# Substitutions in a nanobody against a Gordonia phosphodiesterase

Target, a phosphodiesterase from Gordonia: MPATSTSSLVEKTFATVAGLRHGRAVHRHGLVCAGDATIEAEQLPLASGPTVVRISKGLGTPAGLPDLVGVALRLPTGDTDAVGEPRHWDLLLSGPVRRIGVVDVPTPTATWNDLEVSTISPFAWNGEHWTVSARLLAPHVLGGLDLASLADALQAGGGLSLEARQTDHRTPLGFVDLTRVGVDPDVAFDPVDTMPSGVEQVPAWLGSLRRNAYRGSRRGRPAPPTSRSA

Starting nanobody (VHH), numbered sequentially: QVQLVETGGGSVQAGDSLTLSCAASERIPSIPAGGWYRQVPGKEREPVAALNNRRGKTNYADSVEGRFTISRDNAKNTMYLRMSSLKPEDTAVYYCAAFSRSGGPPWQRYWGQGTQVTVSS

The predicted pose of the binder on its target:
């Protein structure tokens, strides 16, 4: 299956947002923020807690020109690993999106204002298919699509409004409050290895493609088991 | 419940000055960022001036820079837009907006009701 132009742009934006270790240039184009997530819905295996967000431009165009936008979002799952550290799920979102029929289609923009991003392809959880979308909650930025101007605006405060989406049904998922702007630029997100047990990327071939694109090492890694302490 | 109230709109001649006020209710105890927007019928609302209280920075749309000044009185919890050298193209409904987390997260943008400014040539 050959990649289309739209699919290739989405994949490039996706890799830029994830901060993949193979491309050092990816880190130069992102704004990383720390925050707190409040998850109010149970449709996905997510929970409230500390979060990290990276906002980036897909192609790295100058501020006066349109670009795609990526948002990497590290959300707690409510689970812990064997040593008691909280687990998280790294979600990669692209946009701005427009809904055409039942799919979200990313389109370039020249502004941060009213930005909405989405995971685009759905996940399967408990027999249902979901995408996650986020709307940027920020003071309006008057300087076009410039990361420095966005960072300045977010100093006054900012957040994300989160929704889980099915076909024509939207469910509020929660929100993120961004509490620190411009933190450690070397954060790397791993949407494949952090995916909770029981969640599957739809279609299955896309999950395989993402695993190949996002692994830094060829070492085999077993599927992470879900362990729950009572 | 009305959370932002604009006042000061009206009809003026080209070249005149006008000052708009935006008073925030007690339900919005602080405005870390805010601004003024305008809307011409049939068009989308556009940002005109923005104020970031944390850095004291102001930003203006190119069409009004040098003519309009946004300011704030923290004691009165009120934002102002001083408009000078008004042009017929400035005719619009002007809205103030506050970006705040009154009552806790999430962050929200609050809008006033709008006030008409009409500039005759």
């Amino acid at each position: 299956m050959p990649a289309t132009s739209t699919s290739s742009l989405v994949e490039k934006t996706f890799a830029t947002v994830a901060g993949l270790r193979h491309g050092r240039a990816v880190h130069r184009h992102g704004l990383v923020c720390a925050g707190d997530a409040t998850i109010e819905a149970e449709q996905l295996p997510l929970a409230s807690g500390p979060t990290v967000v990276r906002i980036s431009k897909g192609l790295g165009t100058p501020a006066g020109l349109p670009d795609l936008v990526g948002v990497a979002l590290r959300l707690p799952t409510g689970d812990t690993d064997a040593v008691g550290e909280p687990r998280h799920w790294d979600l990669l979102l692209s946009g701005p999106v427009r809904r055409i029929g039942v799919v979200d289609v990313p389109t370039p923009t020249a502004t941060w204002n009213d930005l909405e991003v989405s995971t685009i392809s759905p996940f399967a959880w408990n027999g249902e298919h979901w995408t996650v979308s986020a709307r940027l909650l920020a003071p309006h930025v008057l300087g076009g699509l410039d990361l420095a101007s966005l960072a300045d605006a977010l100093q006054a405060g900012g957040g994300l409004s989160l929704e889980a989406r099915q076909t024509d049904h939207r469910t509020p998922l929660g929100f993120v409050d961004l509490t620190r702007v411009g933190v450690d630029p070397d954060v790397a997100f791993d949407p494949v290895d952090t995916m909770p047990s029981g969640v599957e990327q739809v279609p299955a071939w896309l999950g395989s493609l993402r695993r190949n694109a996002y692994r830094g090492s060829r070492r085999g890694r077993p599927a992470p088991p879900t362990s729950r302490s009572a | 419940q009305v959370q932002l109230v604009e006042t000061g709109g009206g009809s003026v001649q080209a070249g005149d000055s006008l000052t708009l006020s935006c008073a925030a209710s007690e339900r919005i105890p602080s405005i870390p960022a805010g601004g003024w927007y305008r809307q011409v019928p049939g068009k989308e609302r556009e940002p005109v001036a923005a104020l970031n209280n944390r850095r004291g920075k102001t930003n203006y749309a190119d069409s009004v820079e040098g003519r309009f000044t946004i300011s704030r009185d923290n004691a009165k919890n009120t934002m102002y837009l001083r408009m000078s050298s008004l042009k017929p193209e400035d005719t619009a409904v002007y809205y103030c907006a506050a970006f705040s987390r009154s009552g806790g997260p999430p962050w929200q943008r609050y809008w006033g009701q709008g006030t008409q400014v009409t500039v005759s040539s």

All structures and all shifts in binding described here were computed, and none was checked by experiment.

## R109→S

In the starting design, the first template, CDR3 residue R109 hydrogen-bonded to the backbone of target A138 and lay against target H140. With serine there, predicted binding was much weaker. The variant could not be placed reliably on the target, so its contacts were unknown, but serine was probably too short to cover H140.

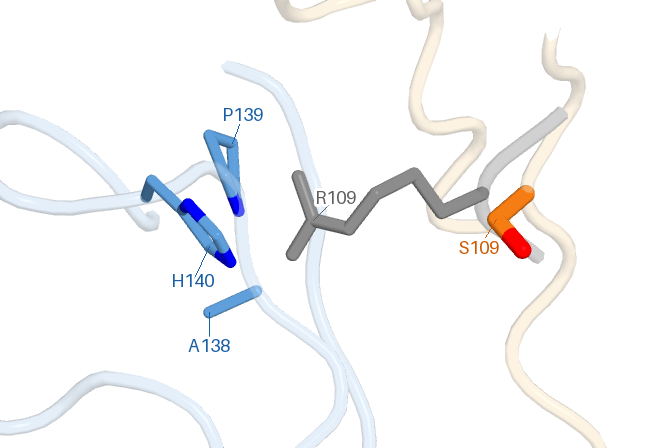
R109→S laid onto the template's pose near target A138, P139 and H140, with the old side chain gray, the new one orange and target residues blue. Dashes in these pictures mark polar contacts in a single prediction; some don't hold up in repeat predictions, and the text doesn't count them.

## W107→S

W107 in CDR3 rested on target G157 and G158 and formed hydrogen bonds to the G158 backbone and to target D177. Serine made predicted binding far weaker, and W107 stayed. No trustworthy complex emerged. Glycines leave the backbone exposed for a flat ring to lie on, and serine likely left that surface bare.

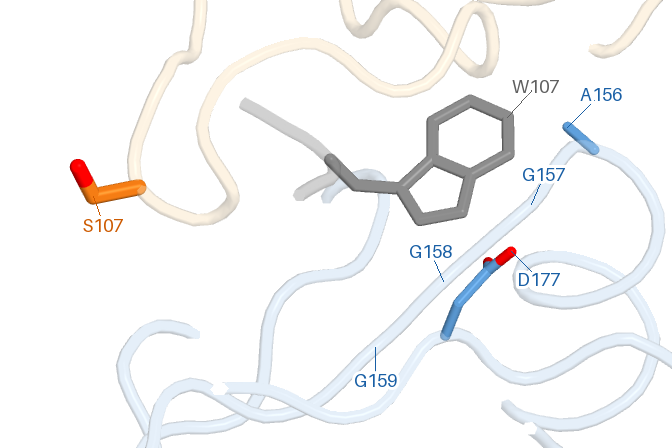
W107→S overlaid on the template's pose, beside target G157, G158 and D177.

## W107→N

This variant put asparagine in place of the same tryptophan over the target's glycines. Predicted binding was again much weaker than the template's, with no dependable pose. Asparagine can donate a hydrogen bond as tryptophan does, so both results suggested that a polar group could not stand in for the broad indole ring.

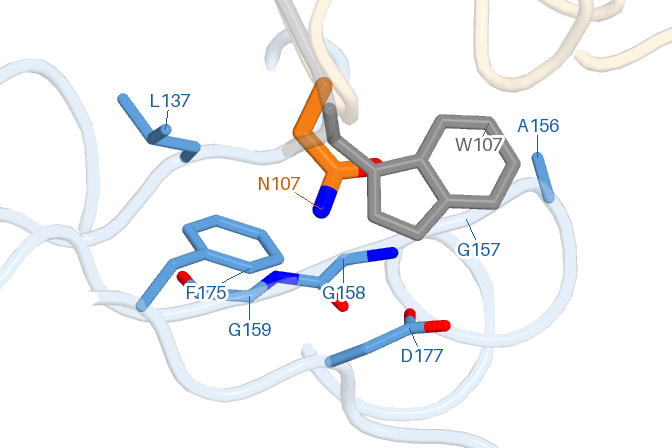
W107→N with target L137, G157, G158, F175 and D177.

## P106→W

The neighboring CDR3 residue, P106, sat against F175 on a target strand. Tryptophan gave far weaker predicted binding and was dropped. The binding geometry was uncertain; the large ring may not have fitted, or the loop may have needed proline's rigidity to position the binder's W107.

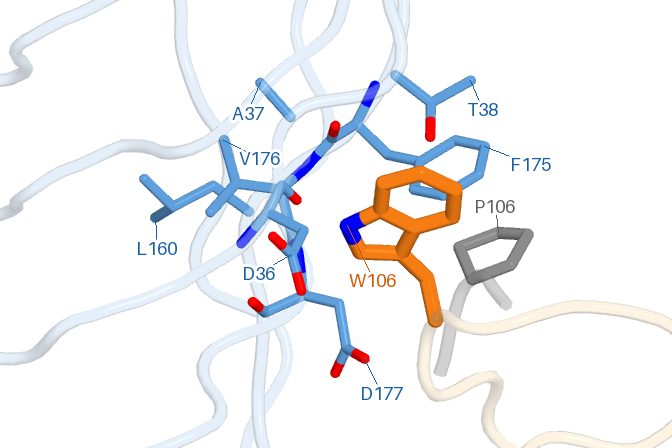
P106→W superimposed on the template's pose, near target T38, L160, F175 and D177.

## A33→Y

A33 in CDR1 touched target P139. Predicted binding was weaker with tyrosine, so the template kept alanine. The variant had no well-defined placement, but a plausible reading was that a space suited to a methyl group could not easily take an aromatic ring.

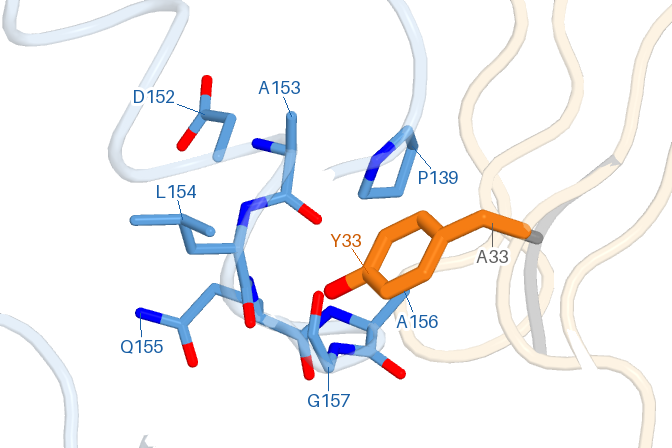
A33→Y laid onto the template's pose, with target P139 and the stretch from D152 to G157.

## P105→V

Like P106, CDR3 residue P105 leaned on target F175. Valine left predicted binding about the same and was not carried forward. V105 made no consistent contact with the target, while the binder's R55 gained one with target Q155. Either the proline's contact mattered little or the gain elsewhere offset its loss.

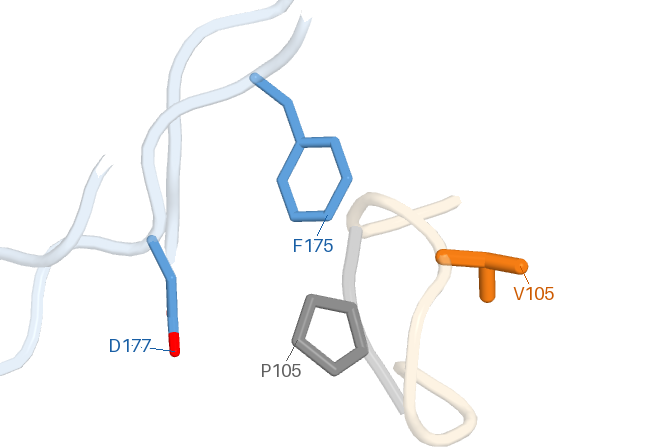
P105→V beside target F175 and D177.

## R54→Y

R54 in CDR2 lay along Q155, in a target helix, and hydrogen-bonded to its backbone. Predicted binding became far weaker with tyrosine, and arginine was retained. No reliable pose was available to explain this. A stiff ring probably could not reach the backbone as arginine's long, flexible side chain did.

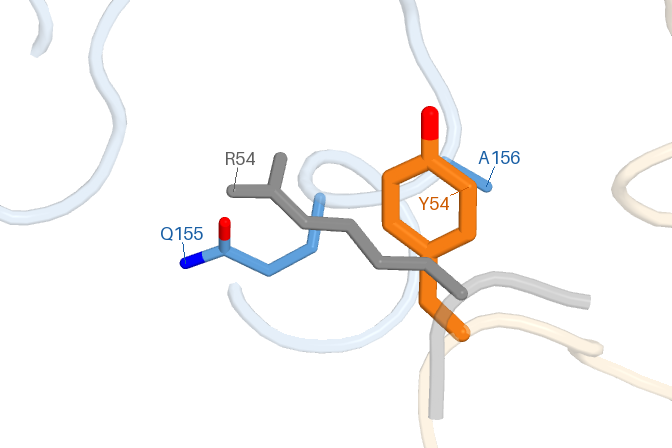
R54→Y next to target Q155 and A156.

## R109→M

Methionine replaced the CDR3 arginine that bonded to the target's A138 backbone and contacted its H140. Predicted binding was much stronger, and this variant became the template.

M109 gave up the hydrogen bond but packed against both P139 and H140 of the target. Elsewhere, binder R55 gained contact with target Q155 and binder P106 with target L137, while binder N59 lost touch with target L142. Taken with the serine result, this suggested that the position needed reach and nonpolar surface more than charge. Methionine could cover the proline and histidine rings without the cost of stripping water from a charged group.

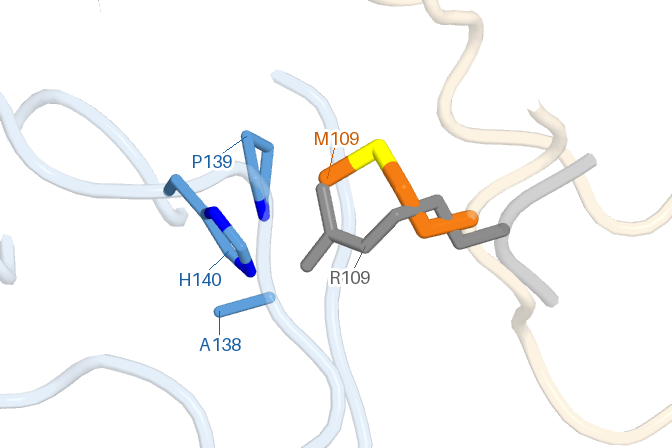
R109→M with target A138, P139 and H140.

## F99→M

F99 in CDR3 spanned two target segments, touching L137, A138 and P139 in one and G157 and G158 in the other. Compared with the new template, the methionine variant had much weaker predicted binding and was set aside. Its pose was unresolved. Hydrophobicity alone seemed insufficient here, perhaps because only a wide, rigid side chain could meet both segments at once.

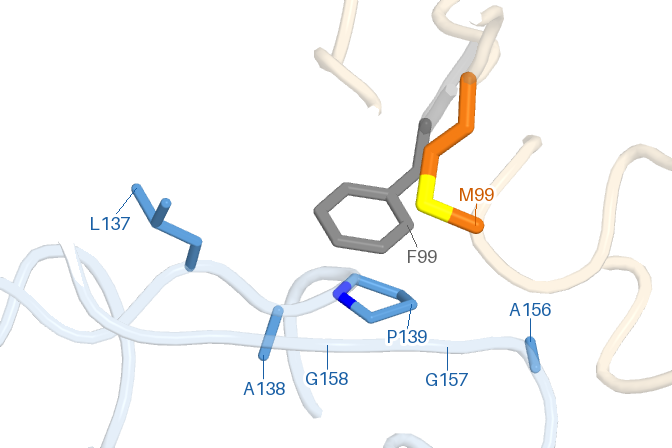
F99→M overlaid on the template's pose, among target L137, A138, P139, G157 and G158.

## P32→F

P32 in CDR1 sat against target A156. Phenylalanine weakened predicted binding greatly, so proline remained. The complex could not be modelled with confidence. As at neighboring A33, extra bulk may have crowded a close approach, although losing proline could also have reshaped CDR1.

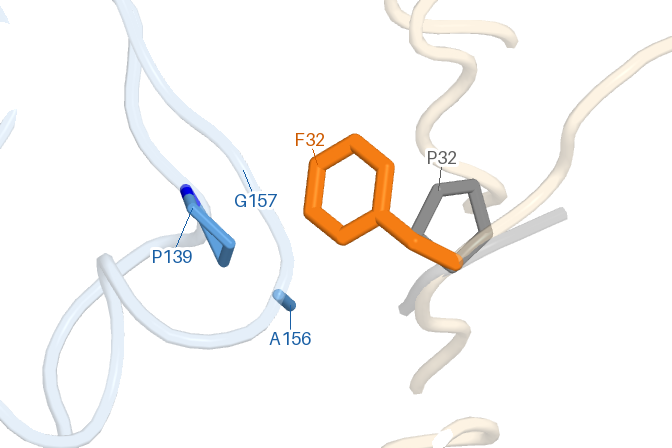
P32→F superimposed on the template's pose, near target P139, A156 and G157.

## R101→E

R101 in CDR3 formed a salt bridge with target D177. Reversing its charge made predicted binding far weaker, and the template was unchanged. Although no reliable structure showed it, the likely cause was that two repelling carboxylates had replaced an attractive pair.

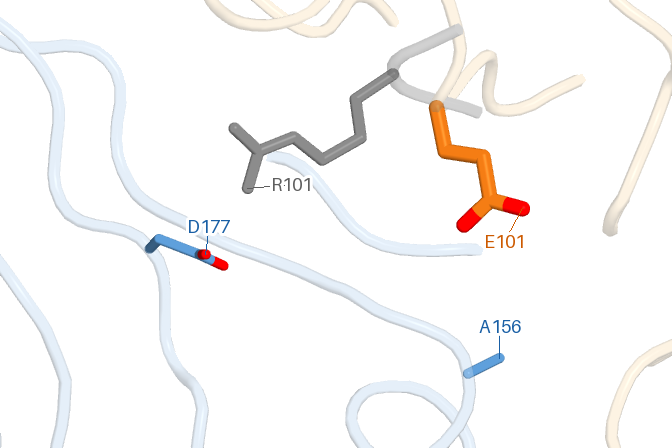
R101→E with target A156 and D177.

## R55→T

R55 in CDR2 had formed a salt bridge with target D152 in the starting design, but in the current template it rested on target Q155. Threonine gave stronger predicted binding and joined M109 in the template.

T55 only grazed Q155, so the contacts did not explain the gain. One possibility was that a long, charged side chain without its salt bridge cost more to hold at the interface than it contributed.

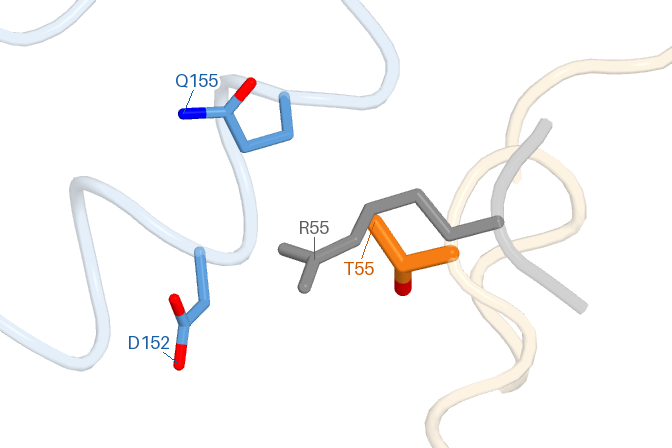
R55→T beside target D152 and Q155.

## A50→I

A50 in CDR2 scarcely reached L142, in a target loop. Predicted binding was stronger with isoleucine, and this substitution was carried forward too.

I50 packed against L142, and binder N59 regained its contact with that leucine. Binder R54 and T55 gained packing against target Q155, whereas target A156 lost its contact with binder N52 and its backbone hydrogen bond with R54. The larger aliphatic side chain most likely filled a gap beside L142, though the other shifts in CDR2 may have contributed.

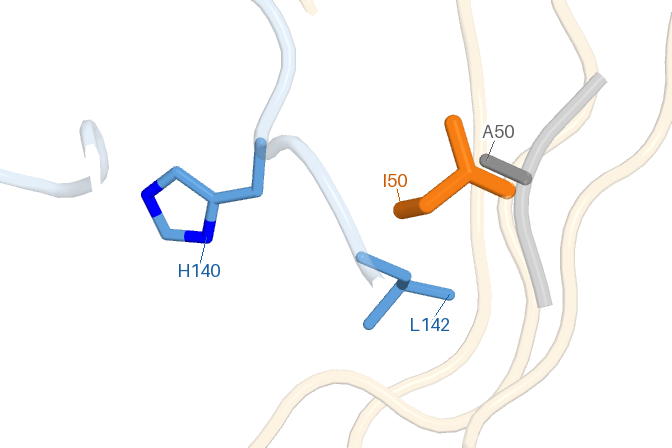
A50→I near target H140 and L142.

## K57→N

In this template, K57 of CDR2 made a salt bridge with target D152. Predicted binding was essentially unchanged with asparagine, and lysine stayed. N57 only brushed D152, while binder R101 picked up packing against target D177. The lysine's salt bridge may have been worth little, as is common when water competes for both charges.

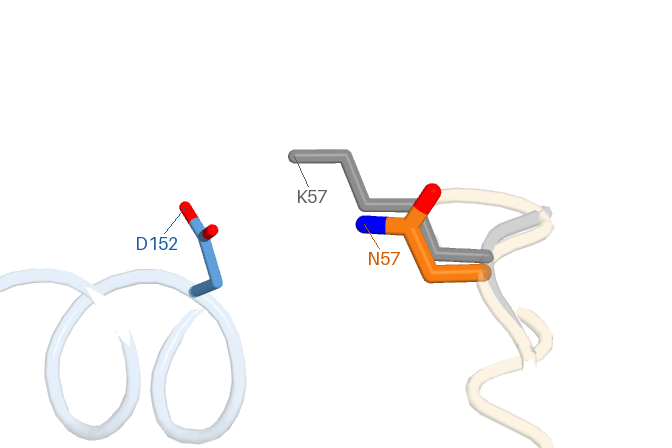
K57→N beside target D152.

## The best design and what the target wants

The best design carried A50→I + R55→T + R109→M, and its predicted binding was much stronger than that of the start.

Final sequence: QVQLVETGGGSVQAGDSLTLSCAASERIPSIPAGGWYRQVPGKEREPVAILNNRTGKTNYADSVEGRFTISRDNAKNTMYLRMSSLKPEDTAVYYCAAFSRSGGPPWQMYWGQGTQVTVSS

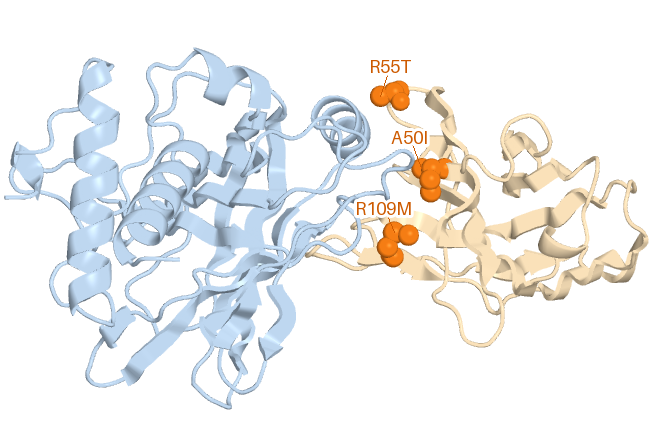
The whole final complex, with the target pale blue, the binder pale orange and the side chains that differ from the start as orange spheres.

The predictions favored nonpolar side chains fitted to the target's L137–L142 stretch and its G157–G158 backbone. On the binder, that meant aromatic rings at F99 and W107, a long hydrophobic residue at 109 against target P139 and H140, and a larger aliphatic one at 50 against target L142. Framework residues Y37 and P47 also contacted this stretch but were never varied.

Among the binder's polar residues, the predictions favored keeping R101 opposite target D177 and R54 on the backbone of target Q155. Positive charge near target D152 appeared less important, since threonine was preferred at binder position 55 and asparagine was tolerated at 57.

The binder substitutions to avoid, on these predictions, were bulky aromatics at P32, A33 and P106, small polar residues at 107 and 109, methionine at 99, tyrosine at 54 and a negative charge at 101.